Interviewer: This site on MSS4, a guanine nucleotide exchange factor homolog, mixes exposed hydrophobic side chains with charged and polar loops. An antibody Fv must cover the former while satisfying the latter.

The target sequence: MDINNTSIPESDNDEGLIKNGRNALIVRCQRCQSSIIRPGKAVYVLKQHFLPYMKPKTDSNDPAGGEVIPKFWQVDDIYEFENVGFSNTVGSTKYLTCADCEIGPIGIHDTSSKISYVALDRVKYQ

The starting Fv: VH: QVQLVQSGAEVKKPGASVKVSCKASGYDFTFNIFHWVRQAPGQGLEWMGRIFANQGKTKYAPRLQDRVTMTRDTSTSTVYMELSSLRSEDTAVYYCARQNKLSPEFELYWGQGTTVTVSS VL: DVVMTQSPLSLPVTLGQPASISCKSSQLIVWFGLFSKLNWFQQRPGQSPRRLIYEASNRASGVPDRFSGSGSGTDFTLKISRVEAEDVGVYYCMQTFHFPFTFGQGTRLEIK

In silico complex, binder last:
């Protein structure tokens, strides 16, 4: 029995951000719009990571604040990034930033696996 | 071993331009940030700007922005700093310094310096 | 521009004694609430600067453990627990958080 249903592509949720499990659009810096990941170069993953708030407070007495982020673009090869910067290491990870304007953290790089994760909600798209 | 080798000393007249080169070896050039820092005789250090080797994007200190240009040539692993409309106050040692984005810690390796003398 | 103010500017020290150098920034230089973007460099006579301390308190590779850094926010300190003859030179702090990046004026350490 065929249903005459030509509805929306099955994996293109979050306003069309995901196609075939990968980023459908260029991943860009929220602040300066510099290109971070070209289309199709990252894999959508569900993964729990704590990240400091992207606009951290400048009060020196403020404890490190942040949130657990559940949705990421996984990038297996750092050479696939265009304009990403890395923090110094915290534990076994580095934080990712925009290389041009240094806003972040936008994600995490695991130093042992060498895999990187860019938070879906800390970037913008075309 | 990381090495940064800069071009030789220069003597210039006021109003001229100077272009200093900095050749990097031993690392993947495209994942480095190169900074330029100068030091006038007997004075402290002044950050001039930086260039990203992968795409050539730059950021300059505002007080030099109208006179400085930084470029790179990925085929020779070389970065350049050009300073125009030279004044006697531009007499300094000019350093390039490499920052490796892939390091687990901030690494800043300095070249040997290039003396630029601006005199009449 | 962020002003980095070092004190003292001249630091004569007896060999084997401790030394302490202060660096104060005119603005907060903490990134993500975690990383003080404050570096210390040593410049020996006639040489290029070399890195001693990054992120306020981490020694760079190959730096002796007699060097330590501390502080956060706007107030930072470099300490040498026992000054040696090879420690003669000028010490600079540098902030790498606000553009343009800026150095302190330098502290000249001398053996008296």
């Amino acid at each position: 029995m065929d249903i005459n249903n030509t509805s929306i592509p099955e994996s293109d949720n979050d306003e069309g951000l995901i196609k075939n499990g990968r980023n459908a659009l260029i991943v860009r810096c929220q602040r300066c719009q510099s290109s971070i990941i070209r289309p199709g170069k990252a894999v959508y993953v569900l993964k729990q990571h704590f990240l400091p708030y992207m606009k951290p407070k400048t009060d020196s007495n403020d404890p490190a604040g942040g949130e657990v982020i559940p949705k990421f673009w996984q990038v297996d090869d750092i050479y696939e990034f265009e304009n990403v910067g890395f923090s110094n290491t915290v534990g076994s990870t580095k934080y990712l930033t925009c290389a041009d304007c240094e806003i972040g953290p936008i994600g995490i790089h695991d130093t042992s696996s060498k895999i990187s994760y860019v938070a879906l909600d800390r970037v913008k798209y075309q | 071993q990381v090495q940064l080798v800069q071009s030789g000393a220069e003597v210039k007249k006021p109003g001229a331009s100077v272009k200093v080169s900095c050749k990097a070896s031993g690392y993947d050039f495209t994942f480095n940030i190169f900074h330029w820092v100068r030091q006038a005789p007997g004075q402290g250090l002044e950050w001039m700007g930086r260039i990203f080797a992968n795409q050539g994007k730059t950021k300059y200190a505002p007080r030099l922005q109208d006179r400085v240009t930084m470029t790179r040539d990925t085929s020779t692993s070389t970065v350049y700093m050009e300073l125009s409309s030279l004044r006697s106050e531009d007499t300094a040692v000019y350093y390039c310094a490499r920052q490796n984005k892939l390091s687990p810690e901030f690494e800043l390796y300095w070249g040997q310096g290039t003396t630029v003398t601006v005199s009449s | 521009d962020v002003v980095m103010t070092q004190s003292p500017l001249s630091l004569p020290v007896t060999l084997g004694q401790p030394a302490s150098i202060s660096c104060k920034s005119s603005q907060l230089i903490v990134w993500f609430g975690l990383f003080s973007k404050l570096n210390w460099f040593q410049q020996r006579p006639g040489q290029s600067p070399r890195r001693l301390i990054y992120e306020a308190s981490n020694r760079a590779s190959g730096v002796p453990d007699r060097f330590s850094g501390s502080g956060s926010g706007t107030d930072f300190t470099l300490k040498i627990s026992r000054v040696e003859a090879e420690d003669v030179g000028v010490y600079y702090c540098m902030q790498t958080f606000h553009f343009p990046f800026t150095f302190g004026q330098g502290t000249r350490l001398e053996i008296k």

Designer: All structures and interface effects here are predicted by computation, not measured. Numbering runs sequentially along each chain. I call binder residues heavy or light; all others belong to the target. The parent sequence is the best design so far.

Interviewer: What does light p.Gly33Phe do in CDR-L1?

Designer: Predicted affinity holds steady. The ring rests against target Pro56, which glycine only grazes, but heavy-chain contacts with Ile78, Tyr79 and Val84 are lost, perhaps offsetting it.

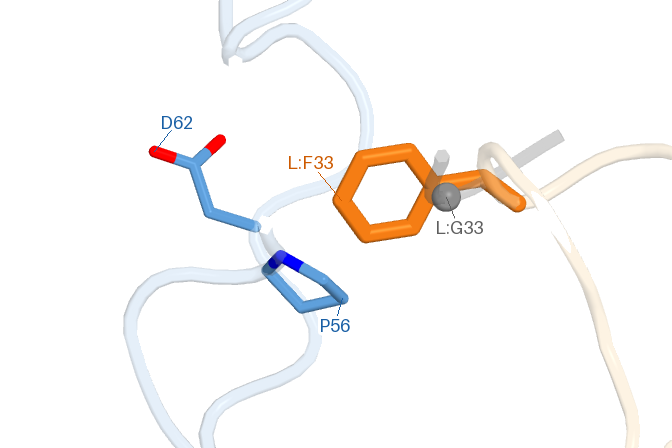
Light p.Gly33Phe near target Pro56 and Asp62, with the old side chain gray, the new orange and target residues blue. Each close-up shows one of several predicted models, with close polar atoms joined by dashes; the text counts only contacts that most of the models share.

Interviewer: And heavy p.Lys101Phe with light p.Trp31Ser?

Designer: The calculation has no real preference. In CDR-H3, heavy 101 trades a hydrogen bond to the Val84 backbone for packing against Ile78 and Phe86, while the small serine gives up tryptophan's contacts with Ser87, Thr97 and Glu102.

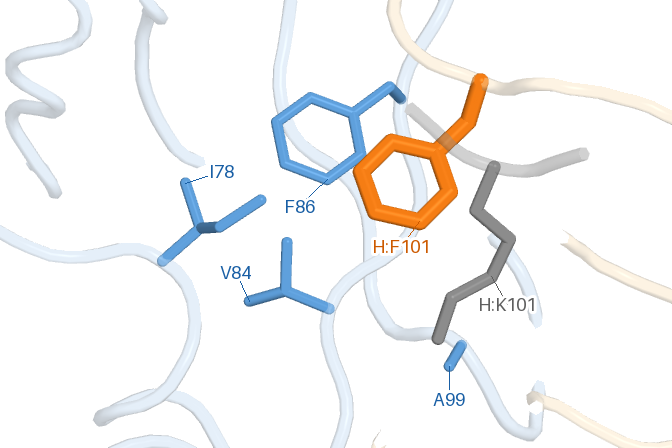
Heavy p.Lys101Phe near target Ile78, Val84 and Phe86.

Interviewer: What about heavy p.Ser103Gly with light p.Phe35Tyr?

Designer: The predicted effect is negative, and no reliable binding arrangement emerges. Light Phe35 normally lies against Ser87, Val90 and Tyr95. An added hydroxyl might fit poorly there, or glycine might loosen CDR-H3.

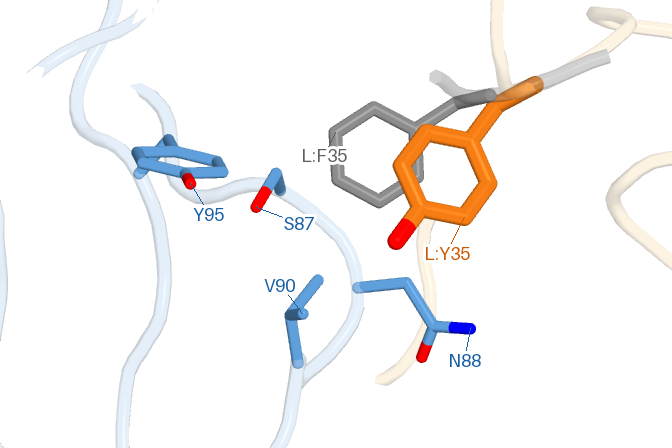
Light p.Phe35Tyr with target Ser87, Val90 and Tyr95.

Interviewer: Heavy p.Pro104Gln with light p.Phe32Tyr?

Designer: Computed binding stays about level. Glutamine reaches Lys94, while tyrosine leaves phenylalanine's patch of Tyr95, Thr97, Gly104 and Pro105 for Tyr53 and Lys55 as the antibody shifts.

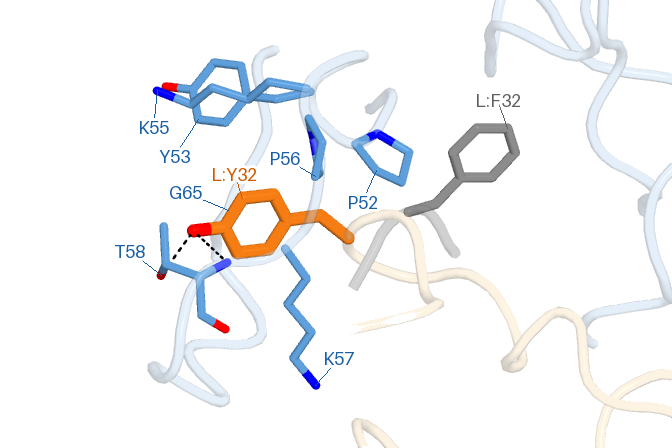
Light p.Phe32Tyr near target Tyr53 and Lys55.

Interviewer: In CDR-H2, how do heavy p.Asn54Arg and p.Lys57Ala fare together?

Designer: They come out behind in the prediction, with the antibody's placement uncertain. In the parent sequence, heavy Asn54 hydrogen-bonds to the Glu82 backbone, and heavy Lys57 bonds to Ser34 and forms a salt bridge with Asp100. Alanine cannot replace those lysine interactions, though the bulky arginine may also contribute.

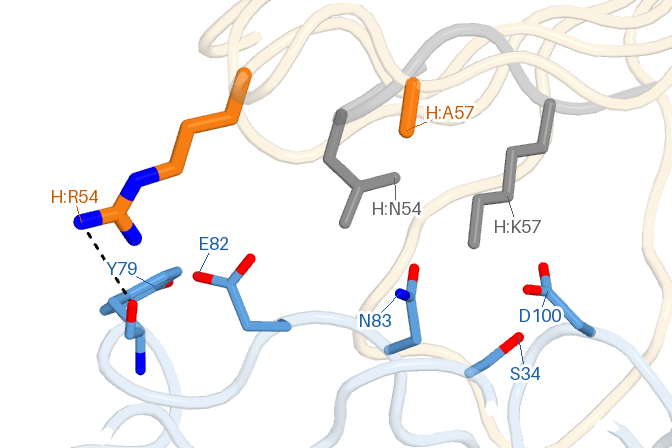
Heavy p.Asn54Arg and p.Lys57Ala with target Ser34, Glu82 and Asp100.

Interviewer: Light p.Trp31Asn and p.Leu34Val?

Designer: The predicted effect is neutral. Neither smaller residue keeps steady contact, so tryptophan's interactions disappear along with leucine's against Ala64 and Tyr95. The contacts don't explain this tolerance.

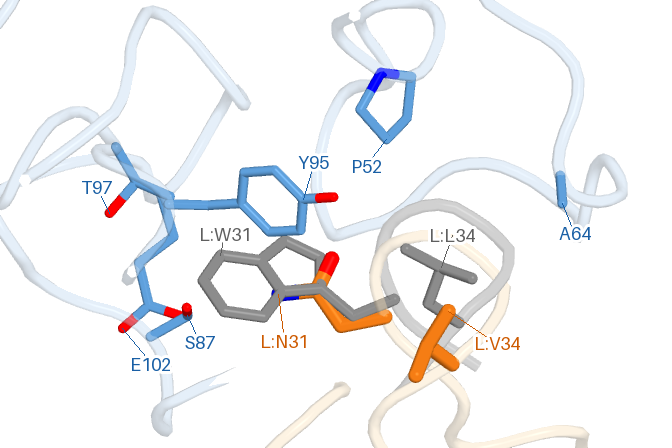
Light p.Trp31Asn and p.Leu34Val with target Ala64, Ser87, Tyr95 and Thr97.

Interviewer: Heavy p.Phe31Met with light p.Phe32Thr?

Designer: Predicted affinity hardly moves. Methionine keeps Tyr79 but loses Ile78, and threonine leaves the Tyr95 patch. The antibody repositions, and new hydrogen bonds from heavy Lys101 to Glu82 and Asn83 may compensate.

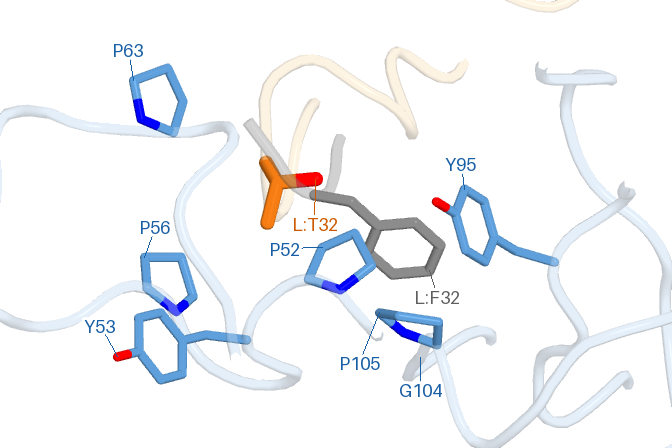
Light p.Phe32Thr with target Tyr53, Pro63 and Tyr95.

Interviewer: What if heavy p.Asp28Ser accompanies light p.Leu34Val?

Designer: That roughly ties in the prediction. Serine loses aspartate's hydrogen bond and packing with Tyr79, and valine again makes no lasting contact. Heavy-chain bonds gained to Glu82 and Asn83 may balance this.

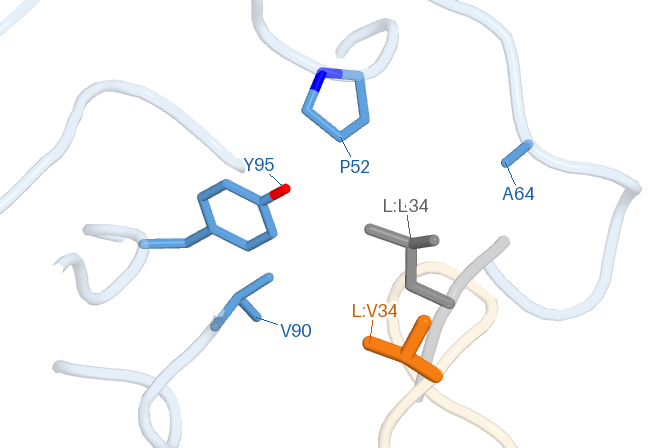
Light p.Leu34Val with target Ala64 and Tyr95.

Interviewer: And heavy p.Asp28Gly with heavy p.Lys57Glu?

Designer: Computed binding goes down, without a dependable pose. Glutamate would put negative charge beside Asp100, where lysine supplies positive charge. Since heavy 28 tolerates serine, I suspect the charge reversal, but glycine's effect isn't separated.

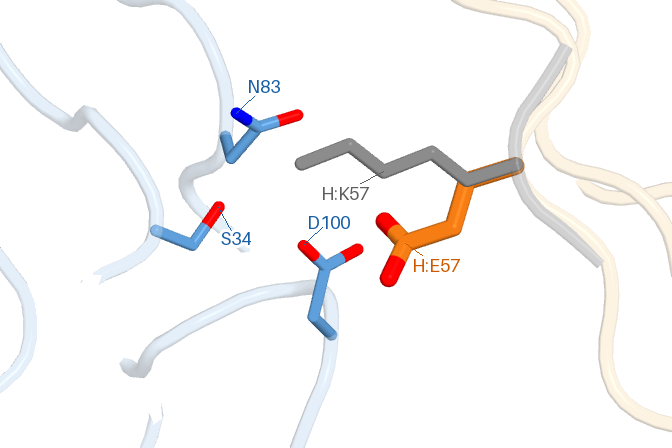
Heavy p.Lys57Glu, overlaid on the parent pose, with target Ser34 and Asp100.

Interviewer: Heavy p.Phe52Asn with heavy p.Pro104Leu?

Designer: Predicted affinity rises sharply, and both changes enter the parent sequence. Where phenylalanine leans on Ala99, asparagine hydrogen-bonds to Asn83 and Asp100. Where proline only skims the surface, leucine packs against Phe86 and Lys94, and its backbone bonds to Lys94. Unlike proline, it has a backbone NH to offer.

An amide seems suited to the polar patch and leucine to the greasy one, but neither earns sole credit. Meanwhile, heavy Lys57 loses its salt bridge and gains a bond to the Cys32 backbone.

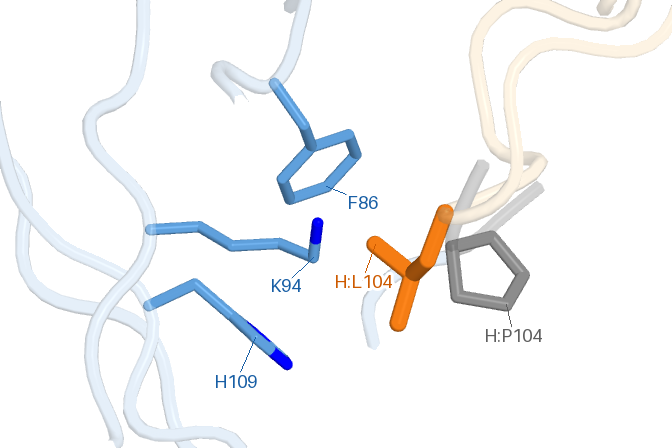
Heavy p.Pro104Leu near target Phe86, Lys94 and His109, with the old binder overlaid on the new pose.

Interviewer: What does heavy p.Gln55Leu do?

Designer: It is disfavored by the calculation. Glutamine only brushes Ser34, Ser35 and Asn83. Leucine settles against Asn83, but heavy Asn54 loses its hydrogen bond and packing there, and heavy Asn52 stops packing against Asp100. A hydrophobic group apparently disturbs this polar network.

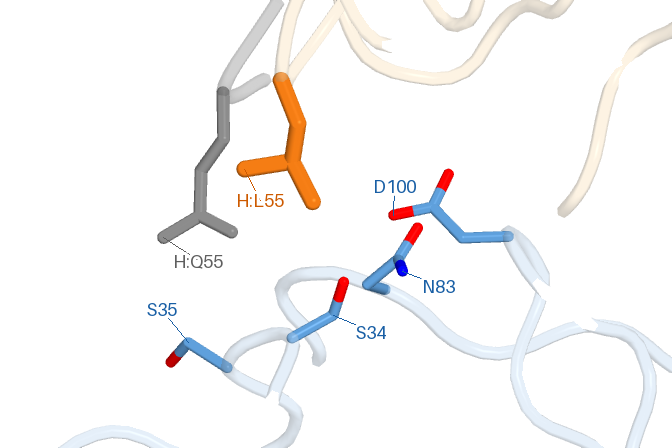
Heavy p.Gln55Leu near target Asn83 and Asp100.

Interviewer: And heavy p.Gln55Asn?

Designer: Computed binding goes up, so this change is kept. Asparagine adds a hydrogen bond to Asp100 at no cost to neighboring contacts. Being one methylene shorter probably positions its amide better.

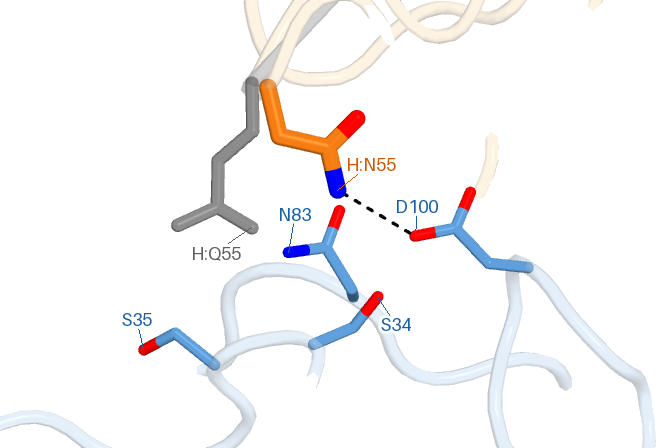
Heavy p.Gln55Asn near target Asn83 and Asp100.

Interviewer: How about heavy p.Leu102Gly?

Designer: Predicted affinity falls steeply. Leucine covers Ile78 and Tyr79, which glycine scarcely reaches. Heavy Leu104 picks up Ile78, but that seems insufficient to replace the missing hydrophobic bulk, and the loop may also become floppier.

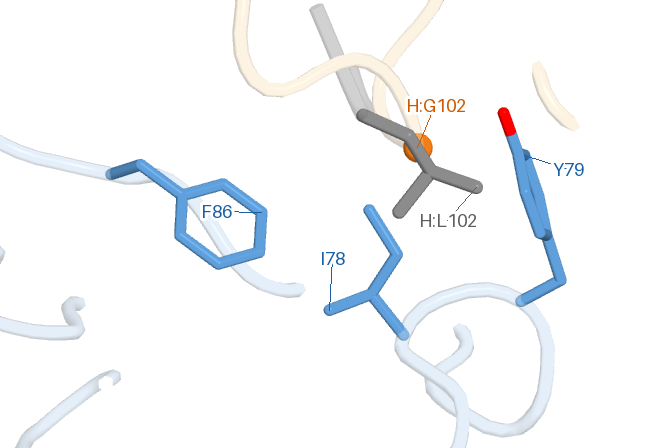
Heavy p.Leu102Gly with target Ile78, Tyr79 and Phe86.

Interviewer: Light p.Phe35Asp with light p.Phe97Ile?

Designer: Computed binding is essentially unchanged. Light 35 exchanges packing along Ser87 through Val90 for a bond from its backbone to Asn88. Light 97 keeps touching target Lys57 but loses Thr58 and Asn61. Gains elsewhere, including light Leu34 against Tyr95, may compensate. Neither change is kept.

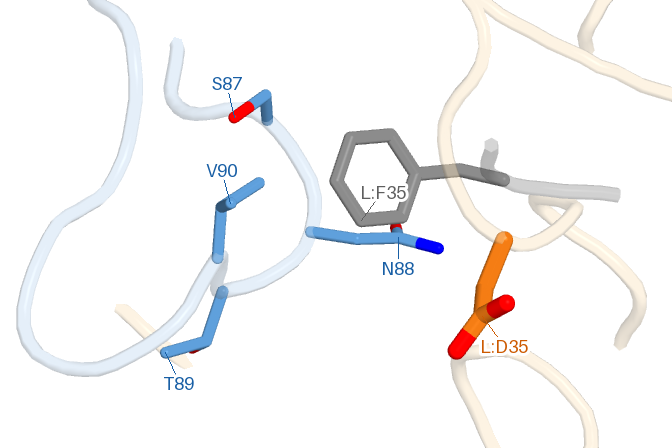
Light p.Phe35Asp beside target Ser87, Asn88, Thr89 and Val90.

Interviewer: Heavy p.Phe31Arg with light p.Phe32Leu?

Designer: This variant draws level in the prediction, so the parent sequence stands. Arginine still lies against Tyr79 and adds a bond to its backbone. Leucine retains Tyr95 and Pro105 but loses the bonds to Ser60, while light Trp31 spreads onto the Tyr95 patch.

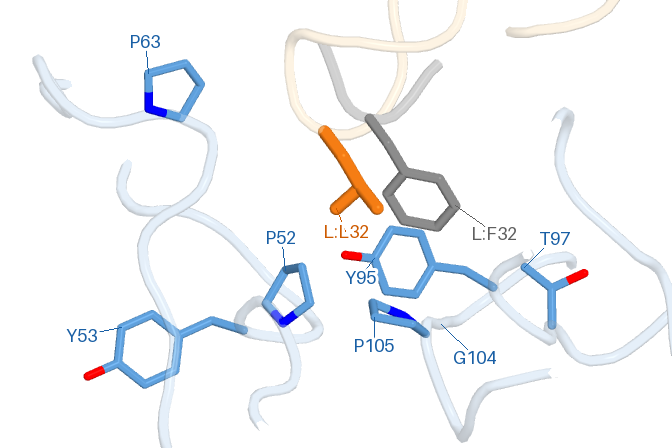
Light p.Phe32Leu near target Pro52, Tyr95 and Pro105.

Interviewer: Light p.Lys37Gln with light p.His98Asp?

Designer: The predicted effect is positive, and both are carried forward. Light Lys37 has no stable target partner, whereas glutamine hydrogen-bonds to and packs against target Lys57. Aspartate sits against Thr58, which histidine merely grazes. Less positive charge near that target lysine plausibly helps, though either change could be responsible.

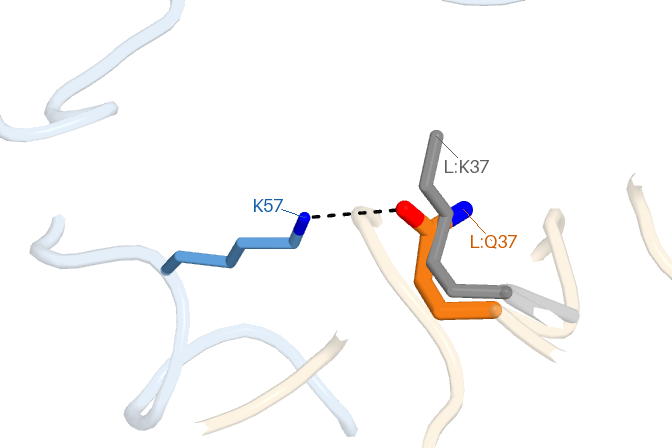
Light p.Lys37Gln beside target Lys57.

Interviewer: Light p.Gly33Arg with light p.Phe35Met?

Designer: The pair comes out behind in the prediction. Arginine reaches Asp62 and Ala64, but the backbone-to-backbone bonds from light 32 and 33 to Ser60 vanish, along with contacts to Asn61. Methionine keeps Ser87 and Asn88 but loses Thr89 and Val90. Glycine may permit the close loop pairing, although its role isn't isolated.

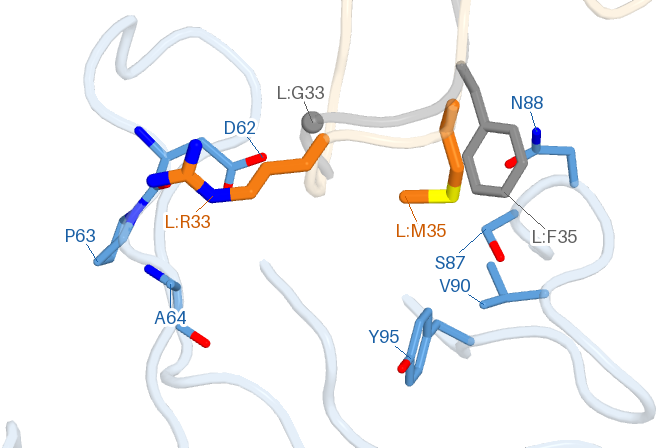
Light p.Gly33Arg and p.Phe35Met near target Asp62, Ala64, Ser87 and Asn88.

Interviewer: Which design leads overall?

Designer: The one carrying heavy p.Phe52Asn, p.Gln55Asn and p.Pro104Leu with light p.Lys37Gln and p.His98Asp. It comes out far ahead of the start in the prediction, with a confidently modelled interface.

Its sequence: VH: QVQLVQSGAEVKKPGASVKVSCKASGYDFTFNIFHWVRQAPGQGLEWMGRINANNGKTKYAPRLQDRVTMTRDTSTSTVYMELSSLRSEDTAVYYCARQNKLSLEFELYWGQGTTVTVSS VL: DVVMTQSPLSLPVTLGQPASISCKSSQLIVWFGLFSQLNWFQQRPGQSPRRLIYEASNRASGVPDRFSGSGSGTDFTLKISRVEAEDVGVYYCMQTFDFPFTFGQGTRLEIK

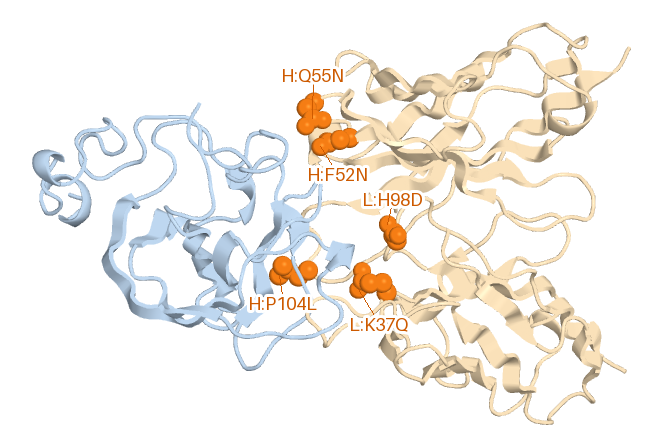
The final complex, with the target pale blue, the binder pale orange and side chains differing from the start as orange spheres.

Interviewer: So what does this target want from a binder?

Designer: The predictions favor hydrophobic side chains in CDR-H3, with heavy Leu102 against Tyr79 and heavy Leu104 against Phe86 and Lys94. Around Asn83 and Asp100, they favor short amides at heavy 52, 54 and 55, alongside heavy Lys57. Facing target Lys57 and Thr58, they prefer light Gln37 and Asp98 as a pair, while light Gly33 bonds backbone to backbone with Ser60.

The aromatics at light 31, 32 and 35 cover the surface around Ser87 and Tyr95, yet each can be replaced in some combination without predicted loss. What the calculations discourage is stripping heavy 102 of its side chain or putting leucine at heavy 55. Less certainly, because those changes come paired, they also discourage replacing heavy Lys57, combining heavy Gly103 with light Tyr35, and disrupting the backbone pairing with Ser60.